# Side-chain swaps in a minibinder against Recombinase A

The target was bacterial Recombinase A, possibly just one domain of it, and the starting design was a 63-residue minibinder.

Target sequence: MIATLQHSGVSSTPRWNDFGHANELLTLAPGQIAGLSGIPGSGLTRIGLSLLAPYALRGPLVYIDVRGWASPMAAWEMGIEPERFVVVRSNDIVSWGRIVATLLDGVRGVYAEVPTGLRDQVLYRLAALARTKRTPLVLRPVSGKLPSGVAYLNLEAREVLWEGTEAGHGSLTNRRTCLVASGRATRGMVRTIEVEDDGTNDLRVVPHLGARTTGPDMGRIRAG

Starting binder: MLKFIDTDPSGDSKEYEAEYRLKNGKLVEFPLAGKDEDEARRNAERFARVLGAEIVSLRLVED

Structure prediction before any mutation:
Amino acid sequence: MIATLQHSGVSSTPRWNDFGHANELLTLAPGQIAGLSGIPGSGLTRIGLSLLAPYALRGPLVYIDVRGWASPMAAWEMGIEPERFVVVRSNDIVSWGRIVATLLDGVRGVYAEVPTGLRDQVLYRLAALARTKRTPLVLRPVSGKLPSGVAYLNLEAREVLWEGTEAGHGSLTNRRTCLVASGRATRGMVRTIEVEDDGTNDLRVVPHLGARTTGPDMGRIRAG
Amino acid sequence: MLKFIDTDPSGDSKEYEAEYRLKNGKLVEFPLAGKDEDEARRNAERFARVLGAEIVSLRLVED
């Protein structure tokens, strides 16, 4: 992602994008690896696909489905053309590493669920290969976290908050996910960001970018 | 339409091994599932398009 971080003909349209820092944590350059962890229902799949969505404009993305939960709706919600999004079902640790390695040679981006029982060395080799091939790789362990040093950016979902549904009106509106970011992307610091998902194709970073109104930065901070 | 490629056999599916030649000339092997050779070949062809590759061979894996 050499000189592309912000200036590929970009206009100044998004006002909250002016706060930049959290948006930088939610980007992934060619060959960088992101690790996602946290409970189901925390929006991690949308977050992971949003990291890869820019690459879908130039070729296919592949999603490695270990748990069997992949849904076509996730790709559509992120604006990825269905013809550029392929799901590969694989839960066999013997073949999984070879499948991912083959894909890193041929596709524009890989989102891979990581099966349990996999040796750490497989992940370190895949990280090195992704860097060499300049293919962005999102890794989501079925359980637990990636070994240290595999990912450039680690995002851990710690809390999920729902807004707009508390009055029993039956309308689901917004999900805020509290992410803890770490790794080389944060230069060794642990940083907390909140991401809001309001059902559109856009994810918003709340603590630095969610203040579109001049209202209070309500509840962006929890004890943590 | 969203495409699914199964790599592990389940139920009455069998395991096949497809060999591909990638655009850079590298040969790779990839497991695929299929109930028979026709289904396995359709899956192999779908994956070849994803990789931008040519199928070199497709064989049934025994044991």

Every structure here, and every gain or loss in binding, is a computed prediction that was not checked by experiment.

The starting binder laid its first strand alongside a target strand, with backbone hydrogen bonds running from its Lys3, Ile5 and Thr7 to the target's Val87 and Arg89. On the binder's third strand, Val28, Phe30 and Pro31 rested against the target helix carrying Ile99 and Thr102. The binder's own helix set Phe47 against target Leu103, Val50 against Pro60 and Val86, and Leu51 against Gly106. Salt bridges linked binder Asp6, Glu17 and Lys26 to target Arg89, Arg98 and Asp105, respectively.

A script chose the swaps, all of them in the binder. Each trial was built on and compared with the template, meaning the best design up to that point.

Trial 1. Leu2→Met ranked about the same as the template and was not kept. From this loop position, methionine touched the same target residues as leucine had: Pro72, Phe85 and Val87. One medium-sized hydrophobic side chain apparently stood in for the other.

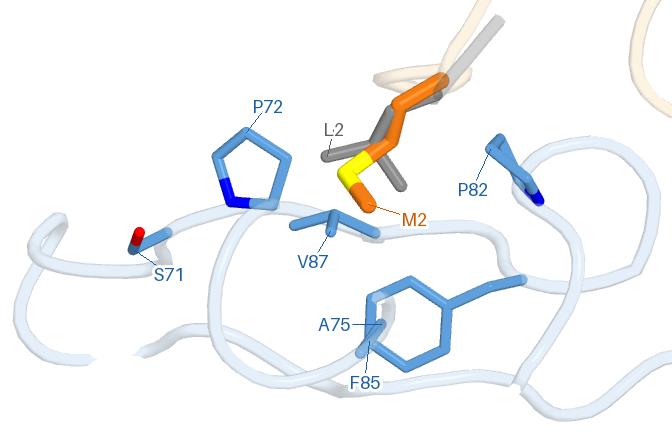
Leu2→Met near target Pro72, Phe85 and Val87, with the old side chain in gray, the new one in orange and target residues in blue. Each close-up shows one of several predicted models, with close polar atoms joined by dashes; the description keeps to bonds found in a majority of the models.

Trial 2. Asp8→Asn and Leu22→Lys together ranked higher, giving a new template. Binder Asp8, in a loop, had sat near the like-charged target Asp92; asparagine removed that charge while preserving a hydrogen bond to the backbone of target Asn91. On the second strand, Leu22 had merely leaned against target Asp105, whereas lysine formed a salt bridge with it and hydrogen-bonded to its backbone. Both swaps plausibly suited their acidic neighbours, so neither can take sole credit.

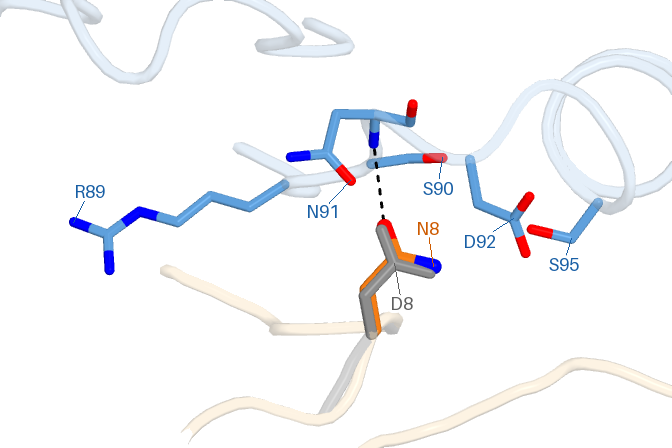
Asp8→Asn beside target Ser90, Asn91 and Asp92.

Trial 3. With Ile5→Gln the design ranked lower, and isoleucine stayed. Ile5 lay in the paired strand, its backbone bonded to target Val87 and Arg89 and its side chain against Val86. The variant could not be placed reliably on the target. A likely reason is that a polar amide is costly to bury against a valine, which offers it no side-chain hydrogen bond.

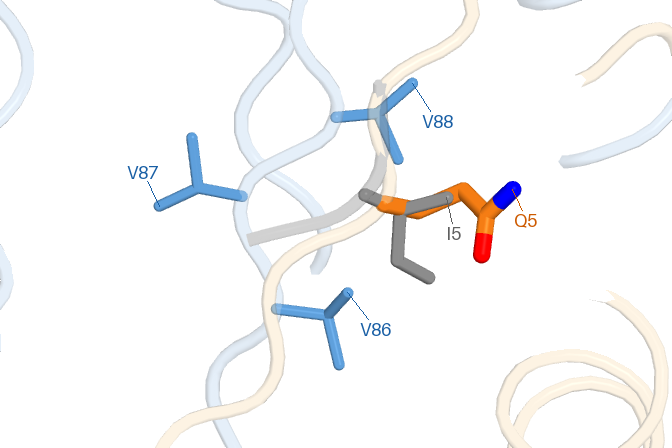
Ile5→Gln alongside target Val86, Val87 and Val88.

Trial 4. The pair Asp6→Ser and Thr7→Val ranked lower and was dropped. Serine only grazed target Arg89, where aspartate had made a salt bridge. Valine kept the backbone pairing with Arg89 and the contact with target Ile99, and also reached Val88 and Ser90, but it lacked the hydroxyl that threonine had offered to Arg89's backbone. The lost polar interactions seem to have outweighed the added packing, though either swap could have been responsible.

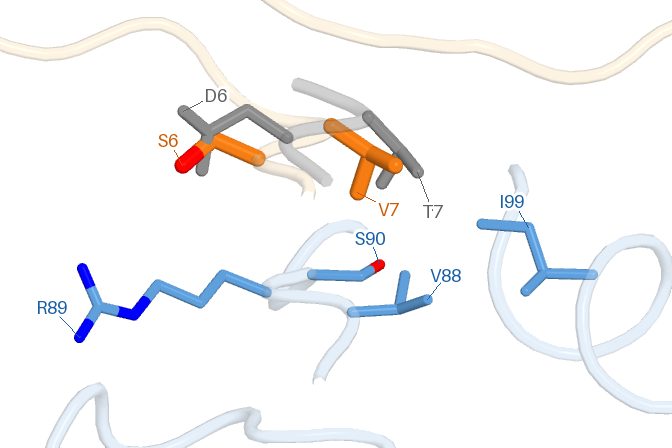
Thr7→Val and Asp6→Ser with target Val88, Arg89, Ser90 and Ile99.

Trial 5. Val50→Tyr ranked below the template, which was retained. In the template, this helix residue sat against target Val86. No dependable bound arrangement emerged with tyrosine, whose long aromatic side chain may have been too much for a space that accommodated valine.

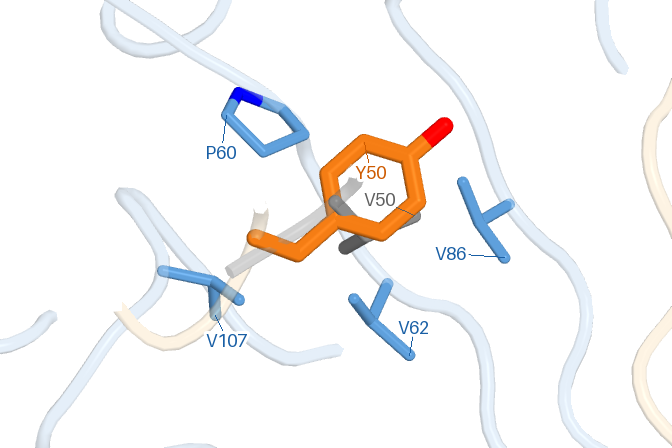
Val50→Tyr among target Pro60, Val62, Val86 and Val107.

Trial 6. Combining Lys3→Gly, Pro31→Glu and Phe47→His sent the ranking far lower, and none was kept. The original side chains had met target Val86, Ile99 and Leu103, respectively, while the variant's position on the target was uncertain. Glycine can loosen a strand, and glutamate and histidine both brought polarity to hydrophobic contacts. This trial alone could not separate those possible costs.

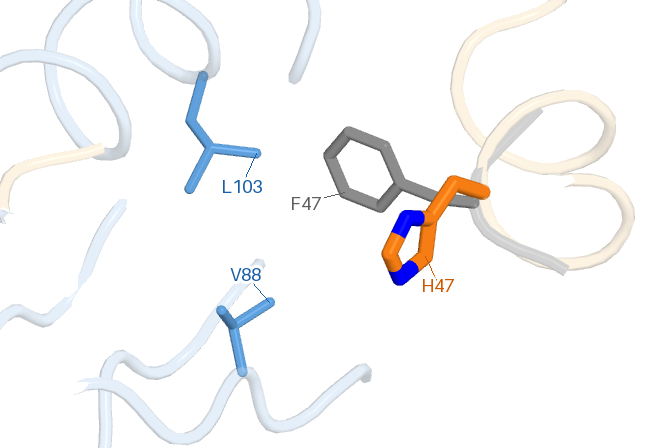
Phe47→His near target Val88 and Leu103, with the variant overlaid on the earlier design's pose.

Trial 7. Phe47→Tyr, made alone, ranked lower and was discarded. Phenylalanine had reached from the binder's helix to target Leu103, and the tyrosine version gave no trustworthy model of the complex. Since the two differ only by a hydroxyl, the site probably lacked either the room or a hydrogen-bonding partner for that group.

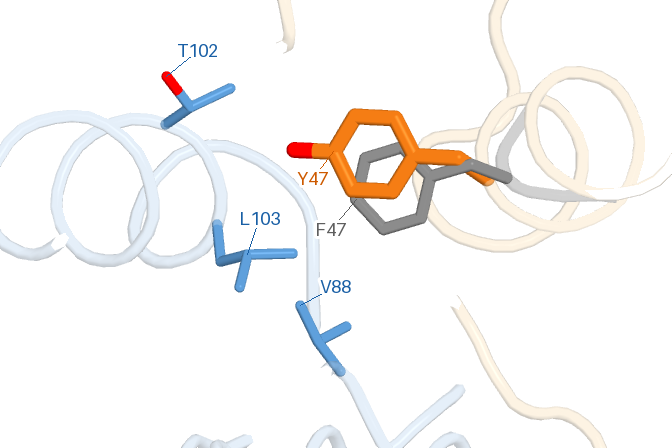
Phe47→Tyr facing target Val88, Thr102 and Leu103.

Trial 8. After Val50→Ser the design ranked far lower, so valine remained. Serine is small and polar, a poor means of covering target Val86 as valine had, and the variant found no well-defined placement. Taken with the tyrosine result, this suggested that the position needed a side chain both compact and nonpolar.

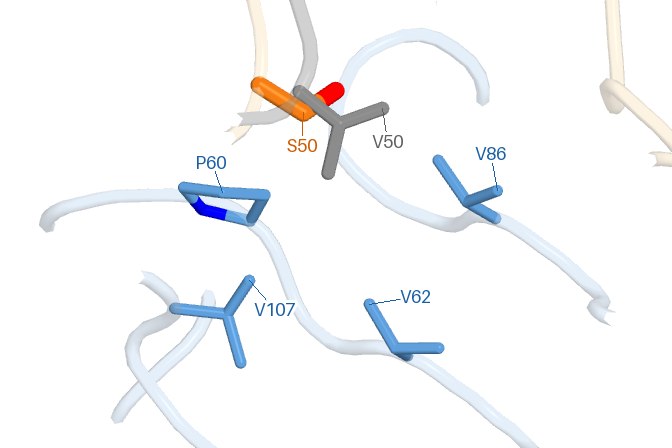
Val50→Ser with target Pro60, Val62, Val86 and Val107.

Trial 9. Pro31→Glu by itself ranked far lower and was rejected. Proline had rested on target Ile99, and with glutamate the binding geometry became uncertain. A charge beside that hydrophobic residue may have been unfavorable, or the third strand may have depended on proline's rigidity. This swap was enough to produce a large drop like that of trial 6, although that does not clear the other swaps made there.

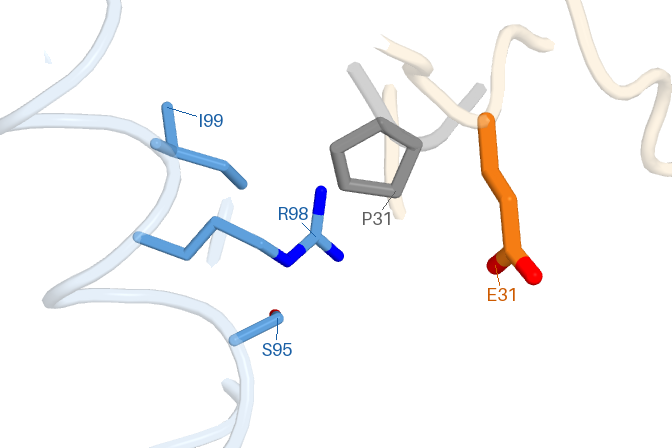
Pro31→Glu next to target Ser95, Arg98 and Ile99.

Trial 10. Leu2→Thr ranked higher and became part of the template. Threonine gave up leucine's contact with target Val87 but held on to Pro72 and Phe85. It also met target Trp76, hydrogen-bonding both to that residue and to the backbone of Pro82. This corner of the target appeared to offer polar partners that neither leucine nor methionine had used.

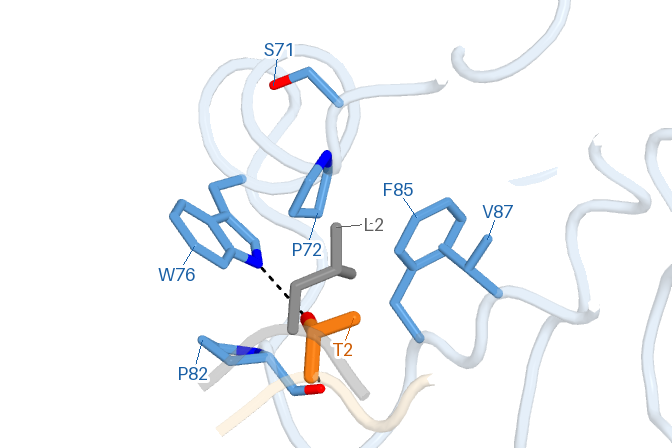
Leu2→Thr among target Pro72, Trp76, Pro82 and Phe85.

Trial 11. A variant carrying Ile5→Met, Thr7→Leu and Pro31→Glu ranked far lower, leaving the template unchanged. Ile5 and Thr7 had paired with the target strand, and Thr7 and Pro31 had both touched target Ile99. The new contacts could not be read with any confidence. Glu31 had already caused a large drop alone, so little could be learned about the methionine or the leucine.

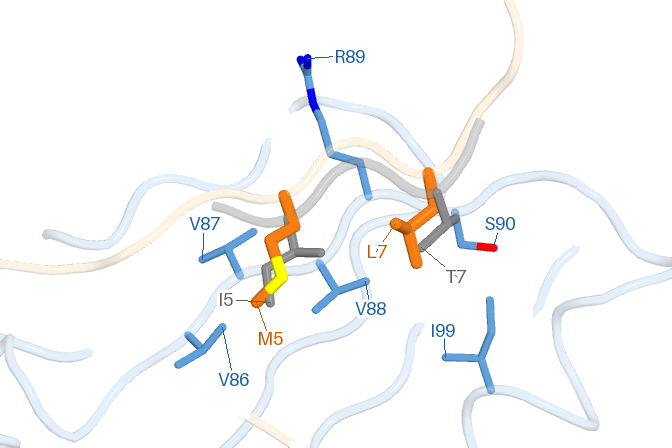
Ile5→Met and Thr7→Leu beside target Val86 through Ser90, and Ile99.

Trial 12. Phe30→Leu ranked far higher and was carried forward. From the third strand, leucine kept phenylalanine's contacts with target Ile99 and Thr102 and added Arg98. Elsewhere, binder Pro31 reached target Ser95, Phe47 reached Val88, and Leu51 reached Leu103, while Lys22 lost its hydrogen bond to the backbone of target Asp105. The smaller side chain may have let this whole face of the binder settle more closely against the target helix.

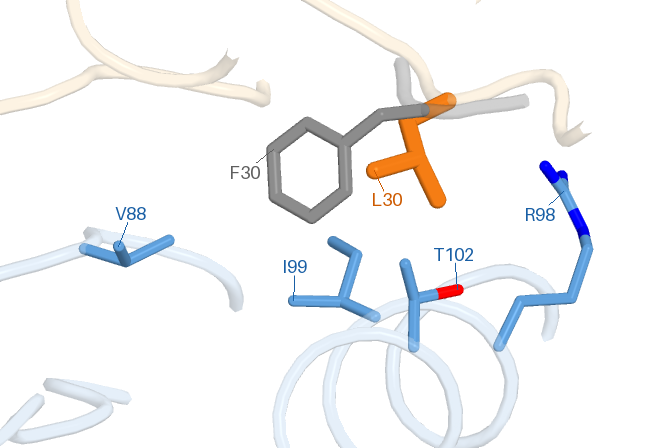
Phe30→Leu with target Val88, Arg98, Ile99 and Thr102.

Trial 13. Asn24→Lys left the ranking essentially unchanged and was not adopted. This loop asparagine had only brushed target Asp105, and lysine found no lasting partner despite its opposite charge. Binder Lys22 regained its hydrogen bond to the Asp105 backbone, with no evident benefit.

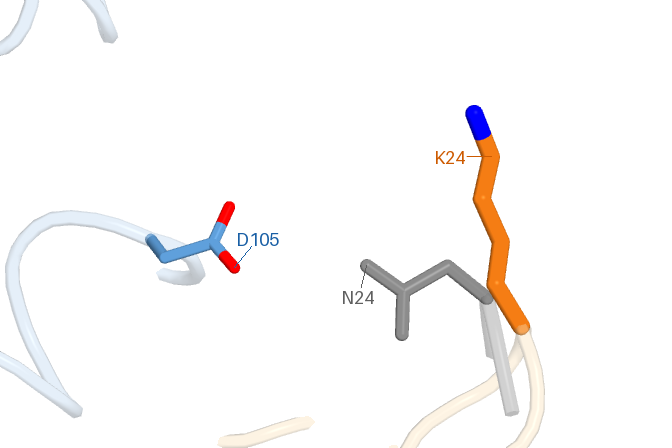
Asn24→Lys and target Asp105.

Trial 14. Together, Met1→Gly, Lys22→Arg and Leu51→Val ranked higher, and all entered the template. Glycine, like methionine, only skimmed target Pro82 and Glu83, and arginine maintained the salt bridge to target Asp105. Val51 stayed against target Leu103 but let go of Thr102, while binder Phe47 exchanged its contact with target Val88 for one with Thr102. These small shifts did not clearly explain the gain or single out a swap.

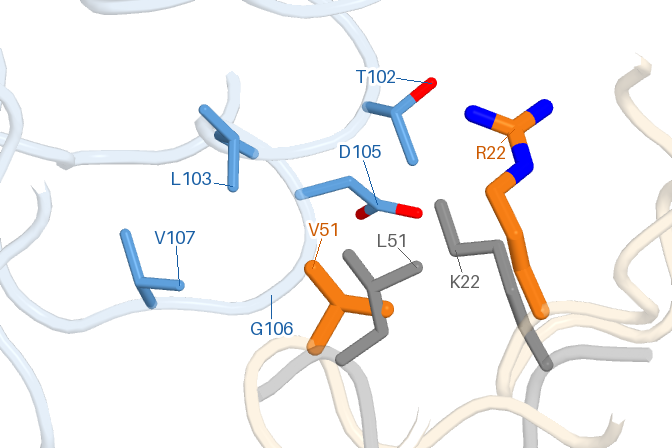
Leu51→Val and Lys22→Arg near target Thr102, Leu103 and Asp105.

Trial 15. Lys3→Met with Phe4→Ile ranked roughly level with the template, which stayed in place. Methionine preserved the backbone bond to target Val87 and gained a contact with Val86, which binder Ile5 lost. Isoleucine at position 4 still touched target Arg89 but no longer Pro72 or Val87. Gains and losses may have cancelled while the strand pairing held.

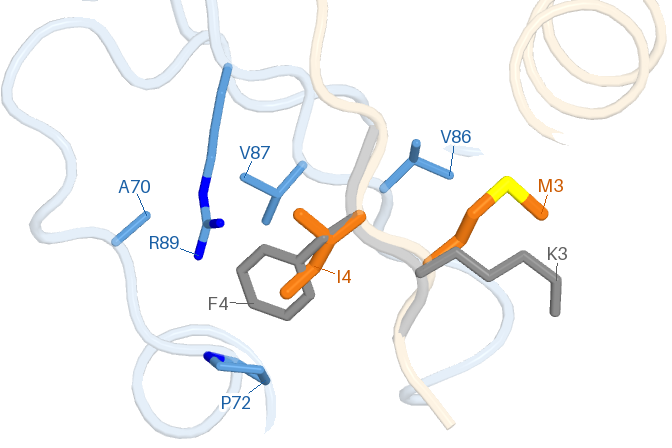
Phe4→Ile and Lys3→Met alongside target Pro72, Val86, Val87 and Arg89.

Trial 16. The combination of Asp6→Gln, Val50→Thr and Val51→Asp ranked far lower and was set aside. In the template, Asp6 formed a salt bridge with target Arg89, and the valines covered target Val86 and Leu103. The variant had no reliable bound structure. Removing the charge pair and making the helix face polar were both plausible causes, but their shares were unknown.

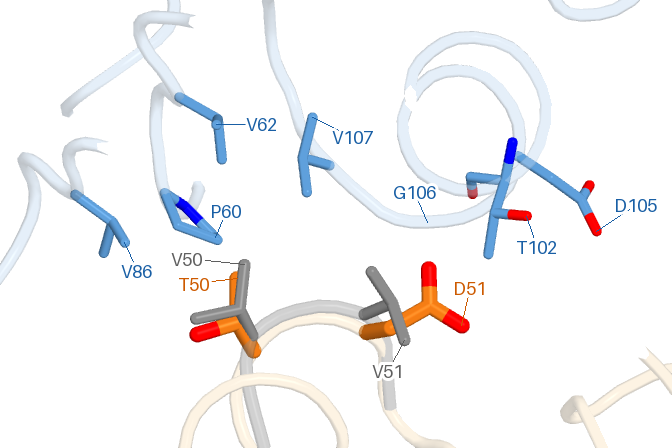
Val50→Thr and Val51→Asp near target Val86, Thr102, Asp105 and Val107, with the variant overlaid on the earlier design's pose.

Trial 17. Tyr16→Trp made no real difference to the ranking, and tyrosine was retained. Neither aromatic side chain made sustained contact with the target from this second-strand position, so the larger ring presumably had nothing to add.

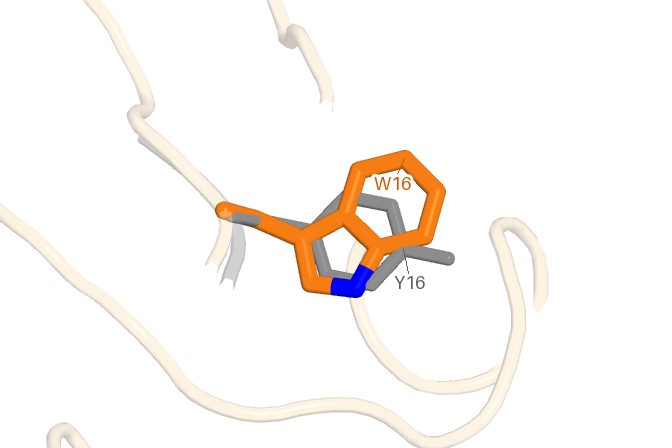
Tyr16→Trp, with no target residue near enough to be drawn.

Trial 18. Lys3→Met, Phe4→Ile and Asp36→Asn ranked about even with the template and were not taken up. The first-strand contacts changed just as in trial 15. Binder position 36, in a loop, had no persistent target partner as either aspartate or asparagine, and removing its charge appeared to matter little.

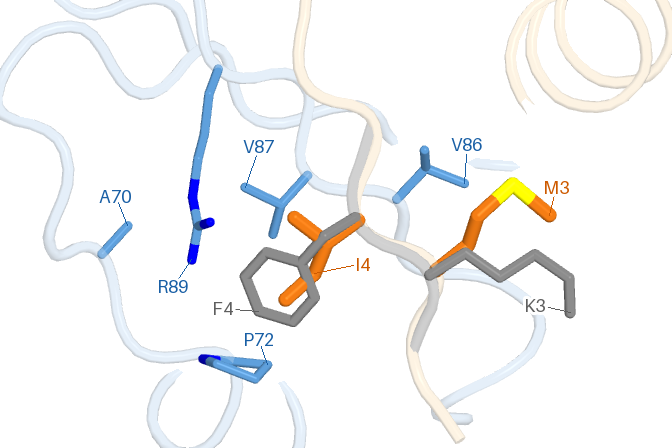
Phe4→Ile and Lys3→Met with target Ala70, Pro72, Val86, Val87 and Arg89.

The best design overall was the template from trial 14, which ranked far higher than the start and had a confidently predicted interface. It carried Met1→Gly, Leu2→Thr, Asp8→Asn, Leu22→Arg (by way of lysine), Phe30→Leu and Leu51→Val.

Final binder: GTKFIDTNPSGDSKEYEAEYRRKNGKLVELPLAGKDEDEARRNAERFARVVGAEIVSLRLVED

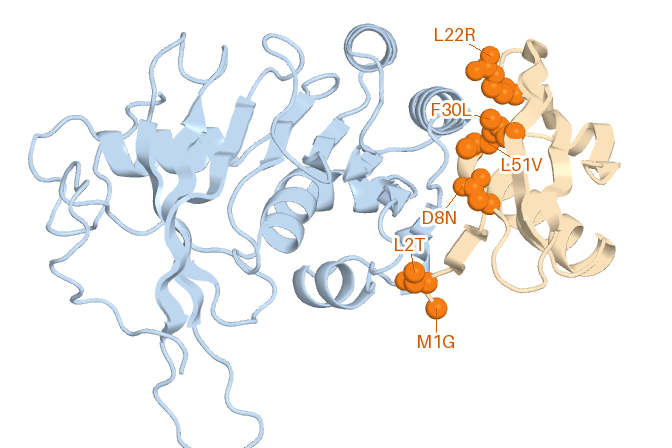
The final complex, with the target in pale blue, the binder in pale orange and side chains that differ from the start as orange spheres.

Against this target, the predictions favor a binder strand that pairs with the backbone of target Val87 and Arg89. Along that stretch of the binder, they favor hydrophobic Ile5, and keeping Asp6 and Thr7 together for their polar bonds to Arg89. Position 2 does best with threonine, which can hydrogen-bond to target Trp76 and Pro82. Near the target's acidic Asp92 and Asp105, the preferred combination is a neutral residue at binder position 8 and a positive one at 22. Positions 3 and 4 allow some variation, and swaps at 16, 24 and 36 offered nothing.

Beside the strand, the predictions favor a close, nonpolar fit over target Val86, Ile99, Thr102 and Leu103. On the binder, that means leucine rather than phenylalanine at 30, proline at 31, phenylalanine at 47, valine at 50 and an aliphatic residue such as valine at 51. The swaps to avoid on their own evidence are glutamine at 5, glutamate at 31, tyrosine at 47, and tyrosine or serine at 50, each of which puts a polar or charged group where the target presents hydrophobic surface.